Changing a nanobody against a BFN domain-containing protein

The target is a BFN domain-containing protein from Chitinophagaceae, possibly one domain of a longer chain. Its site spans strands, a helix and a loop, mixing hydrophobic and polar side chains.

Target sequence: MTKKELHIIALSASESSPENYALILEEPQSKVRVPIIIGAFEAQSIAVYFERMKIARPLTYDLFKNTIESLNATVKEVVIHNLIDNVFHAWLIIENNNKEAIKIDARASDAIAIGIRFDAPVFIYDFVLDEASVAESEKRLSLLRGSLAHYSDEALEDLLEDLLRKEDYESAARIRDMIEKRRSRQR

Starting nanobody: QVQLQESGGGSVQAGGSLKLSCAASGRGFSIVQIGWFRQAPGQDREFVATIFSDGYAFYADSVKGRFTISRDNAKNTGYLQMNSLKPEDTAVYYCAALVLLRDGGPSLRQYWGQGTQVTVSS

Backbone model:
Amino acid sequence: MTKKELHIIALSASESSPENYALILEEPQSKVRVPIIIGAFEAQSIAVYFERMKIARPLTYDLFKNTIESLNATVKEVVIHNLIDNVFHAWLIIENNNKEAIKIDARASDAIAIGIRFDAPVFIYDFVLDEASVAESEKRLSLLRGSLAHYSDEALEDLLEDLLRKEDYESAARIRDMIEKRRSRQR
Amino acid sequence: QVQLQESGGGSVQAGGSLKLSCAASGRGFSIVQIGWFRQAPGQDREFVATIFSDGYAFYADSVKGRFTISRDNAKNTGYLQMNSLKPEDTAVYYCAALVLLRDGGPSLRQYWGQGTQVTVSS
Repeated sequence: MTKKELHIIALSASESSPENYALILEEPQSKVRVPIIIGAFEAQSIAVYFERMKIARPLTYDLFKNTIESLNATVKEVVIHNLIDNVFHAWLIIENNNKEAIKIDARASDAIAIGIRFDAPVFIYDFVLDEASVAESEKRLSLLRGSLAHYSDEALEDLLEDLLRKEDYESAARIRDMIEKRRSRQR
Repeated sequence: QVQLQESGGGSVQAGGSLKLSCAASGRGFSIVQIGWFRQAPGQDREFVATIFSDGYAFYADSVKGRFTISRDNAKNTGYLQMNSLKPEDTAVYYCAALVLLRDGGPSLRQYWGQGTQVTVSS
């Protein structure tokens, strides 16, 4: 199984729903893009790190960094190792003081938010990258290239049904909130 | 509060060039990502280009090789160099920025400019 490194190239936000973000990753040689739907908190935490913004108190992922370091460990890499029902599964690879590797199961968003605080590379297996680039993934990527504010109410409802069918309730809740906000404005 | 101001729009002949600017003003912010969208009459708003804070750029297929996005982080300003313009590029161009606000704990906000008209004559 071959790993490919990914780079974060964009955060895409919705004008109508500030709770929904797409984290866009790219494999730099093939230019294949992997969109990951994330919450506002995960997006804010990623942005704080990349912008090197000084904050008064540690955020949740800073606390994770401090805890790992307090145990004399480090994060060596993040591995997106599977795509199951449109949900990315990741490992946070931790190395302790004895150079033993520990795999921690994580959502891709959380693993990335923690891993970047250690400047750890983000990898994806080739077969996961291929699955993410299939025609259905291309349709999803097309919807994410612009702001979510450009989606029709029908497109949002179709996405919501698909996410619910695939039991991605976190993303479905975000899309449902967008639909409800649009309907409230029209009322 | 952050405001975006576009400039540089206008009319050109096909094959010509324009450079758009988007300047952000306000307090206590950092620009995570800045980009351009366009809307022709009767059409949906279309993604054009975006640039992340580290300089990584992403383009719509329709403008690759003709348009170049850049940013000056010190001036909080984004630029879109548009070369080899076609009549199909005629639209109102909107700057959009994803901004990290510092006040009261960090928060992300997306801001839009007012739009600038670009008209390309055949």

All structures and binding effects here are computed rather than measured. Numbering runs sequentially along each chain, with no antibody scheme. Every change is in the nanobody, and each candidate is built on and compared with the best design so far.

The first candidate is Ser30→Asn + Phe58→Leu. Ser30 in CDR1 hydrogen-bonds to target Glu51, and framework Phe58 rests against target Arg33. The pair is predicted to strengthen binding and is kept. Asn30 loses the hydrogen bond but lies against target Glu51 and Met53, while Leu58 only grazes Arg33. Asparagine's extra reach may help, though neither change is tested alone.

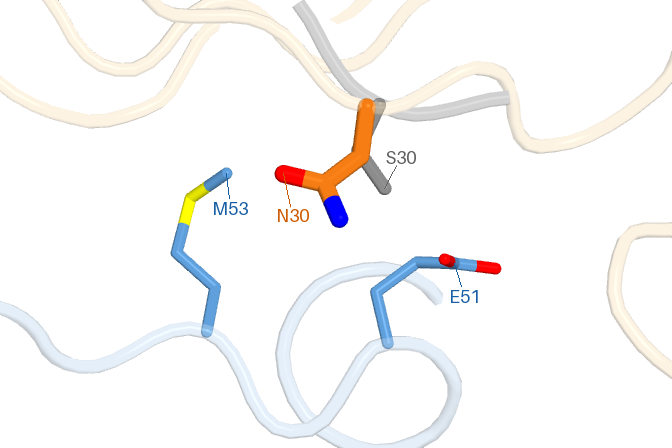
Ser30→Asn beside target Glu51 and Met53, with the old side chain gray, the new one orange and target residues blue. Only one of the repeated predictions is pictured each time, with dashes for its possible hydrogen bonds; the discussion ignores those that don't recur across predictions.

Next is Tyr56→Trp + Leu100→Tyr. Tyr56 in CDR2 touches target Ile9 and hydrogen-bonds to Arg33; Leu100 in CDR3 nestles among target Ala47, Val48, Glu51 and Met53. Binding is predicted to weaken sharply, and no reliable placement emerges. Either ring may be too bulky.

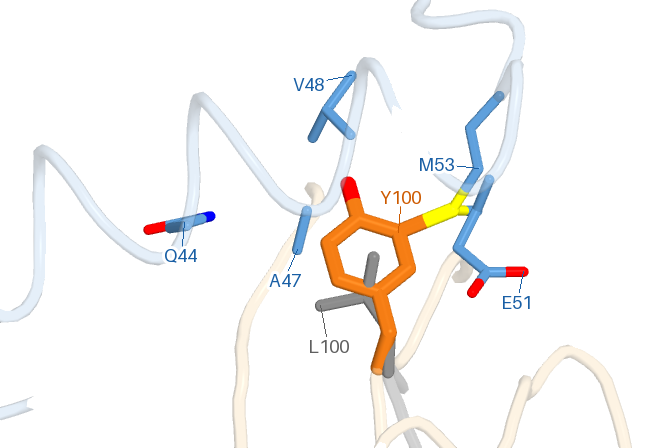
Leu100→Tyr among target Ala47, Val48, Glu51 and Met53.

Pro106→Thr replaces a CDR3 residue that contacts target Val48, Ile55 and Leu59 and makes a backbone hydrogen bond to target Gln44. This is predicted to weaken binding, leaving the new contacts uncertain. Proline restricts the backbone, and this version of the loop may need that stiffness.

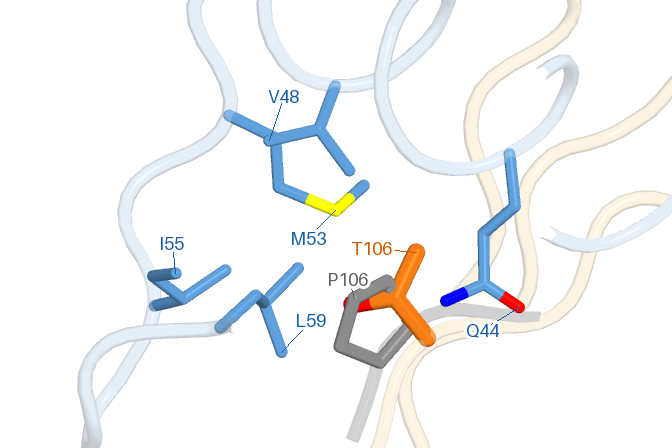
Pro106→Thr, overlaid on the earlier pose, near target Gln44, Val48 and Leu59.

Ile31→Tyr alters a CDR1 residue that just brushes target Glu51. The prediction is much weaker binding, without a dependable pose. So slight a contact does not explain the loss; perhaps isoleucine supports the loop's shape.

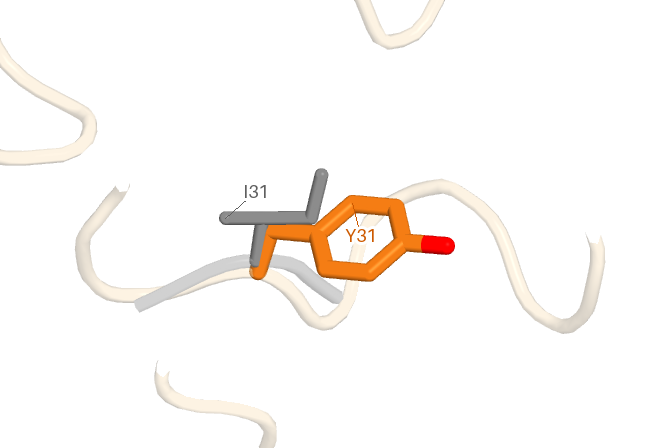
Ile31→Tyr, overlaid on the earlier pose, with no target residue close enough to draw.

Tyr56→Trp + Leu108→Ile changes the tyrosine beside target Ile9 and Arg33, plus a CDR3 leucine seated against target Tyr21, Ala43 and Gln44. Together they are predicted to weaken binding greatly, and the interface is unresolved. Isoleucine branches nearer the backbone than leucine and may fit poorly, but tryptophan could also be responsible.

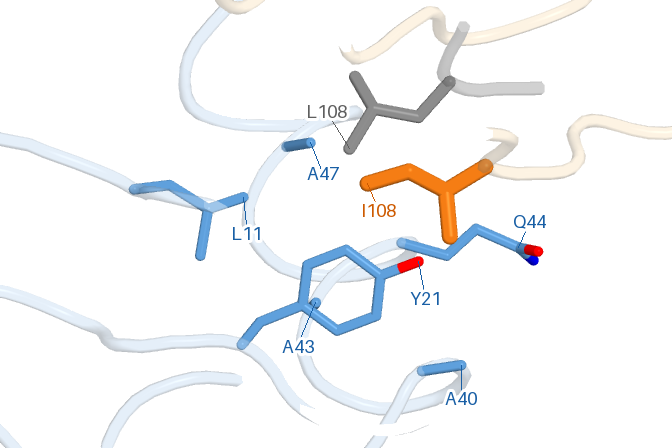
Leu108→Ile near target Tyr21, Ala43 and Gln44.

Leu98→Phe + Leu100→Asp + Leu108→Ile replaces three CDR3 leucines: Leu98 touches target Tyr21, and the others lie along the target helix. Predicted binding weakens, with no trustworthy pose. Putting aspartate's charge by a largely hydrophobic patch and target Glu51 is one plausible cost.

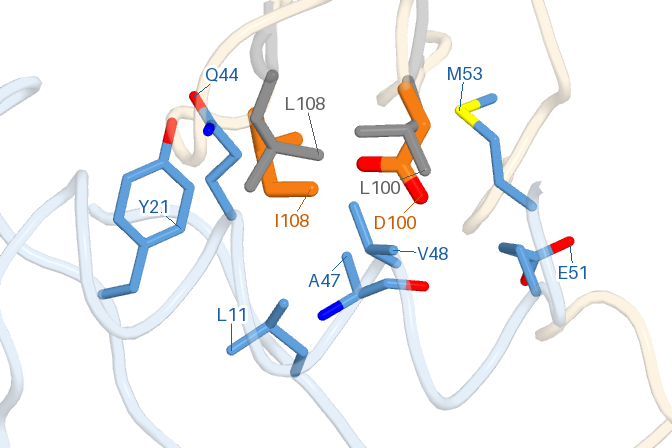
Leu108→Ile and Leu100→Asp, overlaid on the earlier pose, near target Tyr21, Val48 and Glu51.

Leu98→Trp changes only that leucine beside target Tyr21. It is predicted to weaken binding severely, and the nanobody cannot be placed reliably. Both aromatic replacements here appear in losing candidates, suggesting limited room.

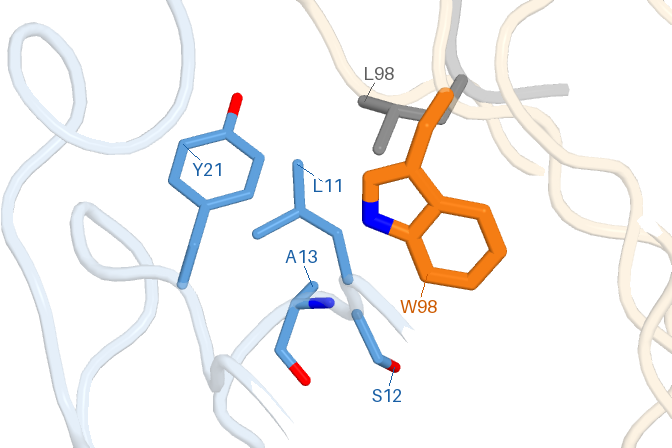
Leu98→Trp near target Leu11, Ala13 and Tyr21.

Tyr56→Ser + Leu108→Ile removes the ring touching target Ile9 and reshapes the side chain against target Tyr21, Ala43 and Gln44. Binding is expected to weaken, and the contacts are unclear. Leu108→Ile recurs in several losses, which makes it a suspect without isolating it.

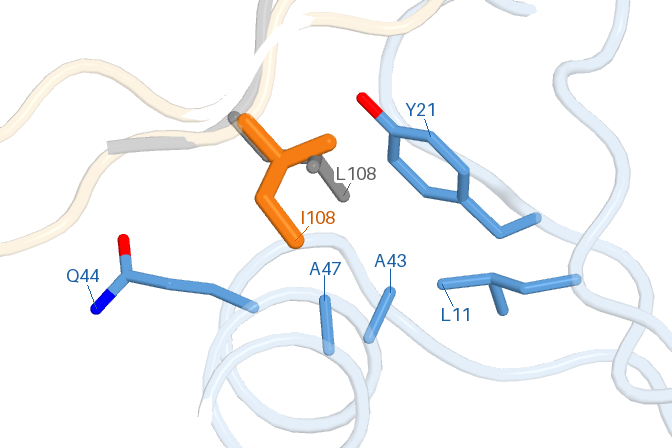
Leu108→Ile, overlaid on the earlier pose, beside target Tyr21, Ala43 and Gln44.

Leu100→Gly + Arg102→Leu changes two CDR3 residues touching target Met53, with Leu100 also covering the helix. The combination is predicted to weaken binding markedly and yields no convincing pose. Glycine probably leaves a hydrophobic gap and loosens the loop, although losing arginine may matter too.

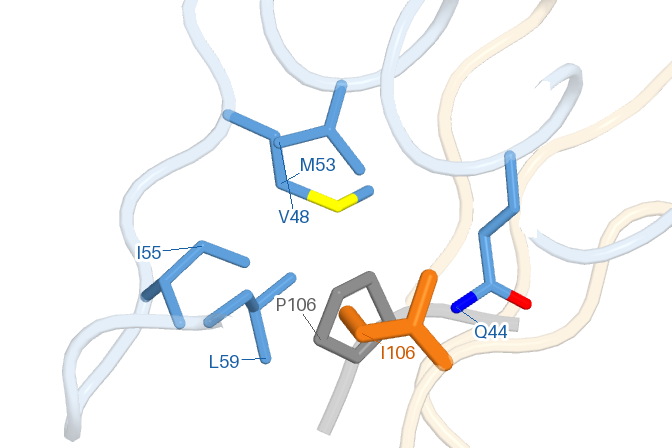

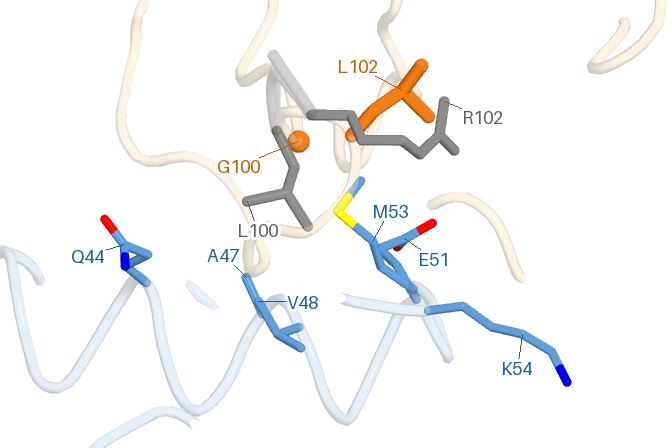

Leu100→Gly and Arg102→Leu, overlaid on the earlier pose, near target Val48, Glu51 and Met53.

Asp54→Asn removes a charge from a CDR2 residue with no persistent target contact. It is predicted to strengthen binding and joins Asn30 and Leu58 in the best design so far. Asn54 skims target Ile9, and the nanobody's Tyr56 now also leans on target Arg33. A neutral amide is probably easier to accommodate near this hydrophobic surface.

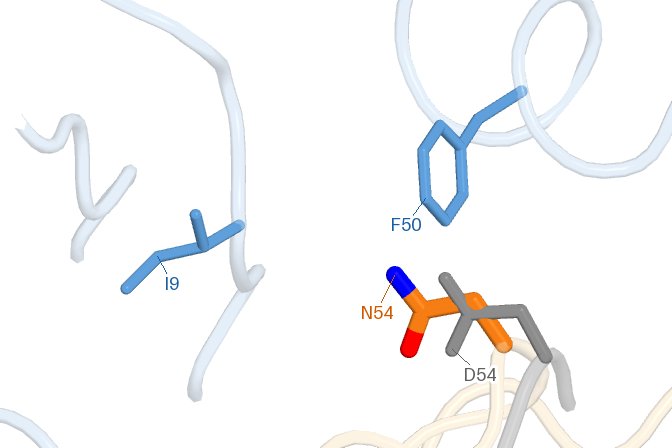
Asp54→Asn near target Ile9 and Phe50.

In Asn30→Ser + Pro106→Leu + Gln110→Gly, Asn30 starts against target Glu51 and Met53, Pro106 against target Gln44, Val48 and Leu59, and CDR3 Gln110 at the edge of target Ala13 and Ser14. This candidate is predicted to weaken binding. Ser30 no longer reaches Met53, and Leu106 loses the backbone hydrogen bond to Gln44. The nanobody shifts, gaining contacts with target Leu11 and Leu148 but giving up some packing against target Arg33 and Tyr21. The gains apparently do not cover the losses.

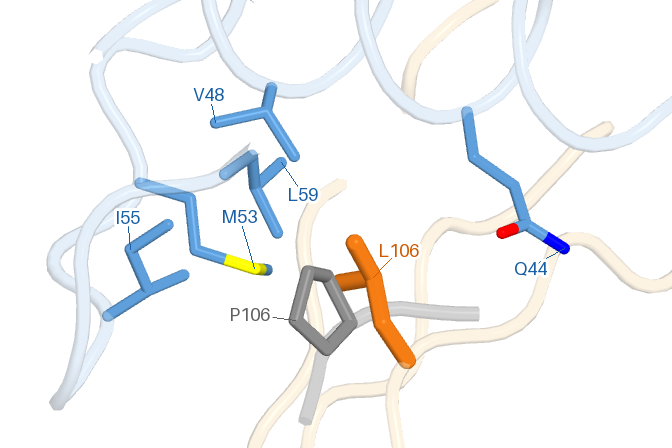
Pro106→Leu near target Gln44, Val48 and Leu59.

Tyr56→His + Leu108→Pro again alters the contacts with target Ile9 and Arg33 and with target Tyr21, Ala43 and Gln44. Predicted binding weakens steeply, with no settled placement. Proline may distort CDR3 here, and it lacks leucine's reach.

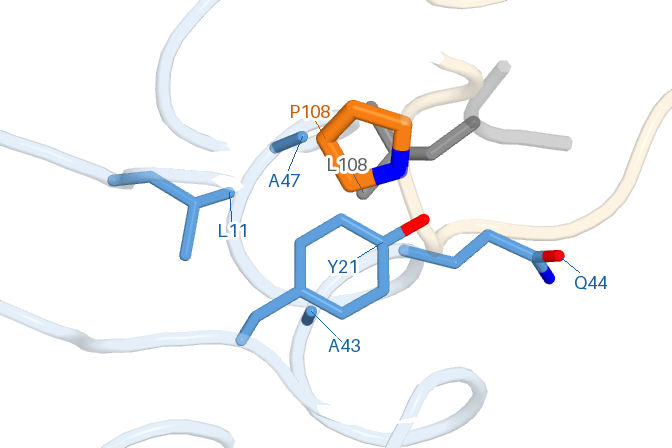
Leu108→Pro, overlaid on the earlier pose, near target Tyr21, Ala43 and Gln44.

Gln33→Trp + Leu108→Val enlarges a CDR1 residue lightly touching target Leu11 and Ser12, and shortens the leucine against target Tyr21. The pair is predicted to weaken binding greatly, and the pose is uncertain. Tryptophan may crowd the strand, valine may underfill its space, or both.

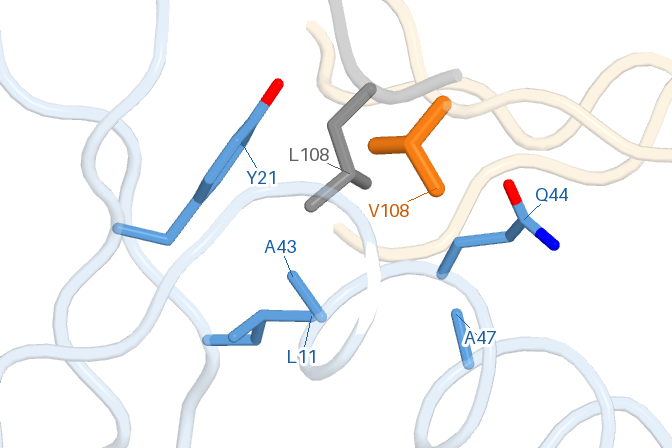
Leu108→Val near target Tyr21, Ala43 and Gln44.

Phe52→Met + Pro106→Thr + Ser107→Pro changes two loops. CDR2 Phe52 lies on target Ala10 and Leu11, Pro106 contacts target Gln44, Val48 and Leu59, and Ser107 grazes Gln44. The trio is predicted to strengthen binding and is carried forward. Flexible Met52 spans target Ile9, Ala10 and Phe50. Thr106 keeps the backbone bond to Gln44, adds a side-chain hydrogen bond there, and touches target Met53 and Ile55, while Pro107 stays peripheral. Elsewhere, the nanobody's Gln33 bonds to the backbone of target Leu11, and Leu58 replaces Tyr56 against target Arg33. Since Pro106→Thr alone loses, Pro107 may restore loop stiffness, or Met52 may offset the cost.

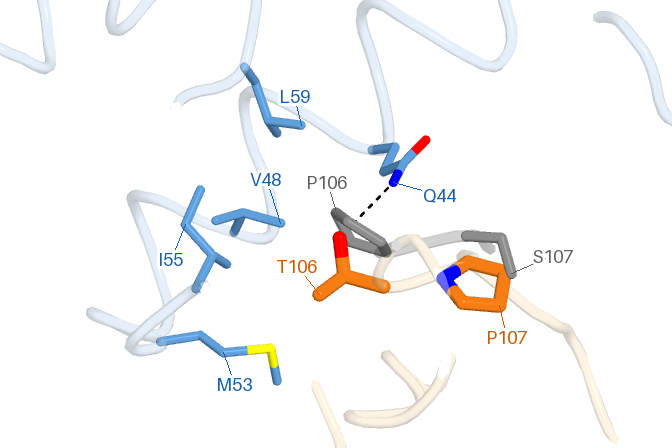
Pro106→Thr and Ser107→Pro near target Gln44, Met53 and Ile55.

Asn30→Lys + Tyr56→Ser replaces the asparagine against target Met53 and the tyrosine that now touches target Ile9 and hydrogen-bonds to target His7. Binding is predicted to strengthen, so both changes stay. Lys30 retains Met53 and Ser56 retains Ile9. In CDR3, Gly104 takes over Gly105's backbone bond to target Gln44, and Thr106 loses its side-chain bond and Met53 contact. Leu108 gains a backbone bond to target Tyr21 and reaches target Ala47. Lysine may suit the nearby acidic target Glu51, though no salt bridge appears. Tyr56→Ser also features in an earlier loss, so its sequence context seems to matter.

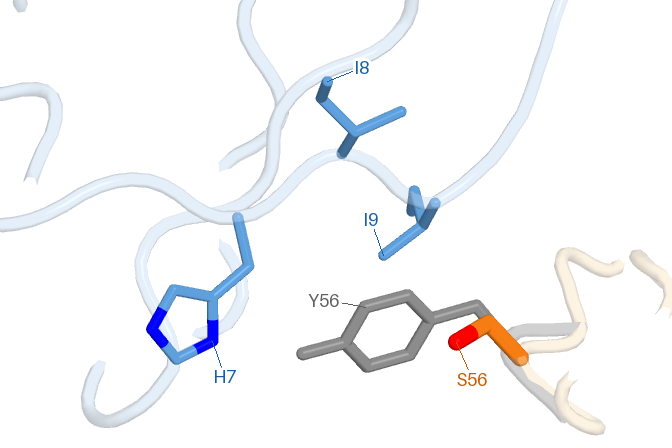
Tyr56→Ser near target His7, Ile8 and Ile9.

That candidate is the best overall, predicted to bind far more strongly than the start. It carries Ser30→Lys + Phe52→Met + Asp54→Asn + Tyr56→Ser + Phe58→Leu + Pro106→Thr + Ser107→Pro.

Final nanobody: QVQLQESGGGSVQAGGSLKLSCAASGRGFKIVQIGWFRQAPGQDREFVATIMSNGSALYADSVKGRFTISRDNAKNTGYLQMNSLKPEDTAVYYCAALVLLRDGGTPLRQYWGQGTQVTVSS

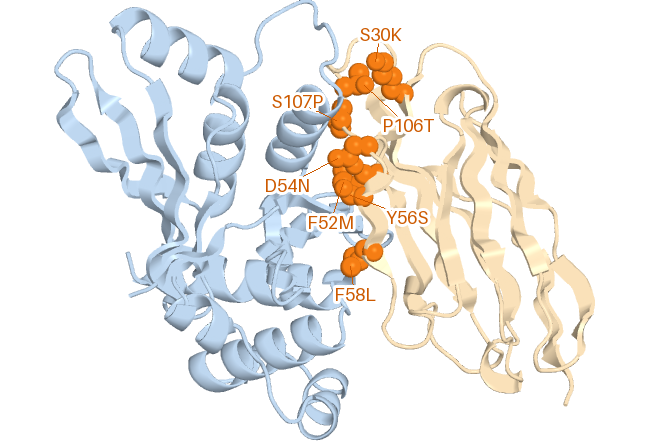
The final complex, with the target pale blue, the nanobody pale orange and side chains that differ from the start as orange spheres.

For this target, the predictions favor leucines at nanobody positions 98, 100 and 108, covering target Leu11, Tyr21 and the helix around Ala47. They also favor nonaromatic hydrophobic side chains at 52 and 58 over target Ile9 and Ala10, and a neutral amide at 54. Hydrogen bonds surround this core, from nanobody Gln33 to target Leu11, from nanobody Ser53 to target Glu51, and from the CDR3 backbone to target Gln44 and Tyr21. Lys30 with Ser56, and Thr106 with Pro107 and Met52, are supported only as combinations. The predictions disfavor tyrosine at 31, tryptophan at 98 and replacing Pro106 on its own. Every candidate replacing Leu100 or Leu108 also fares worse, though always alongside other changes.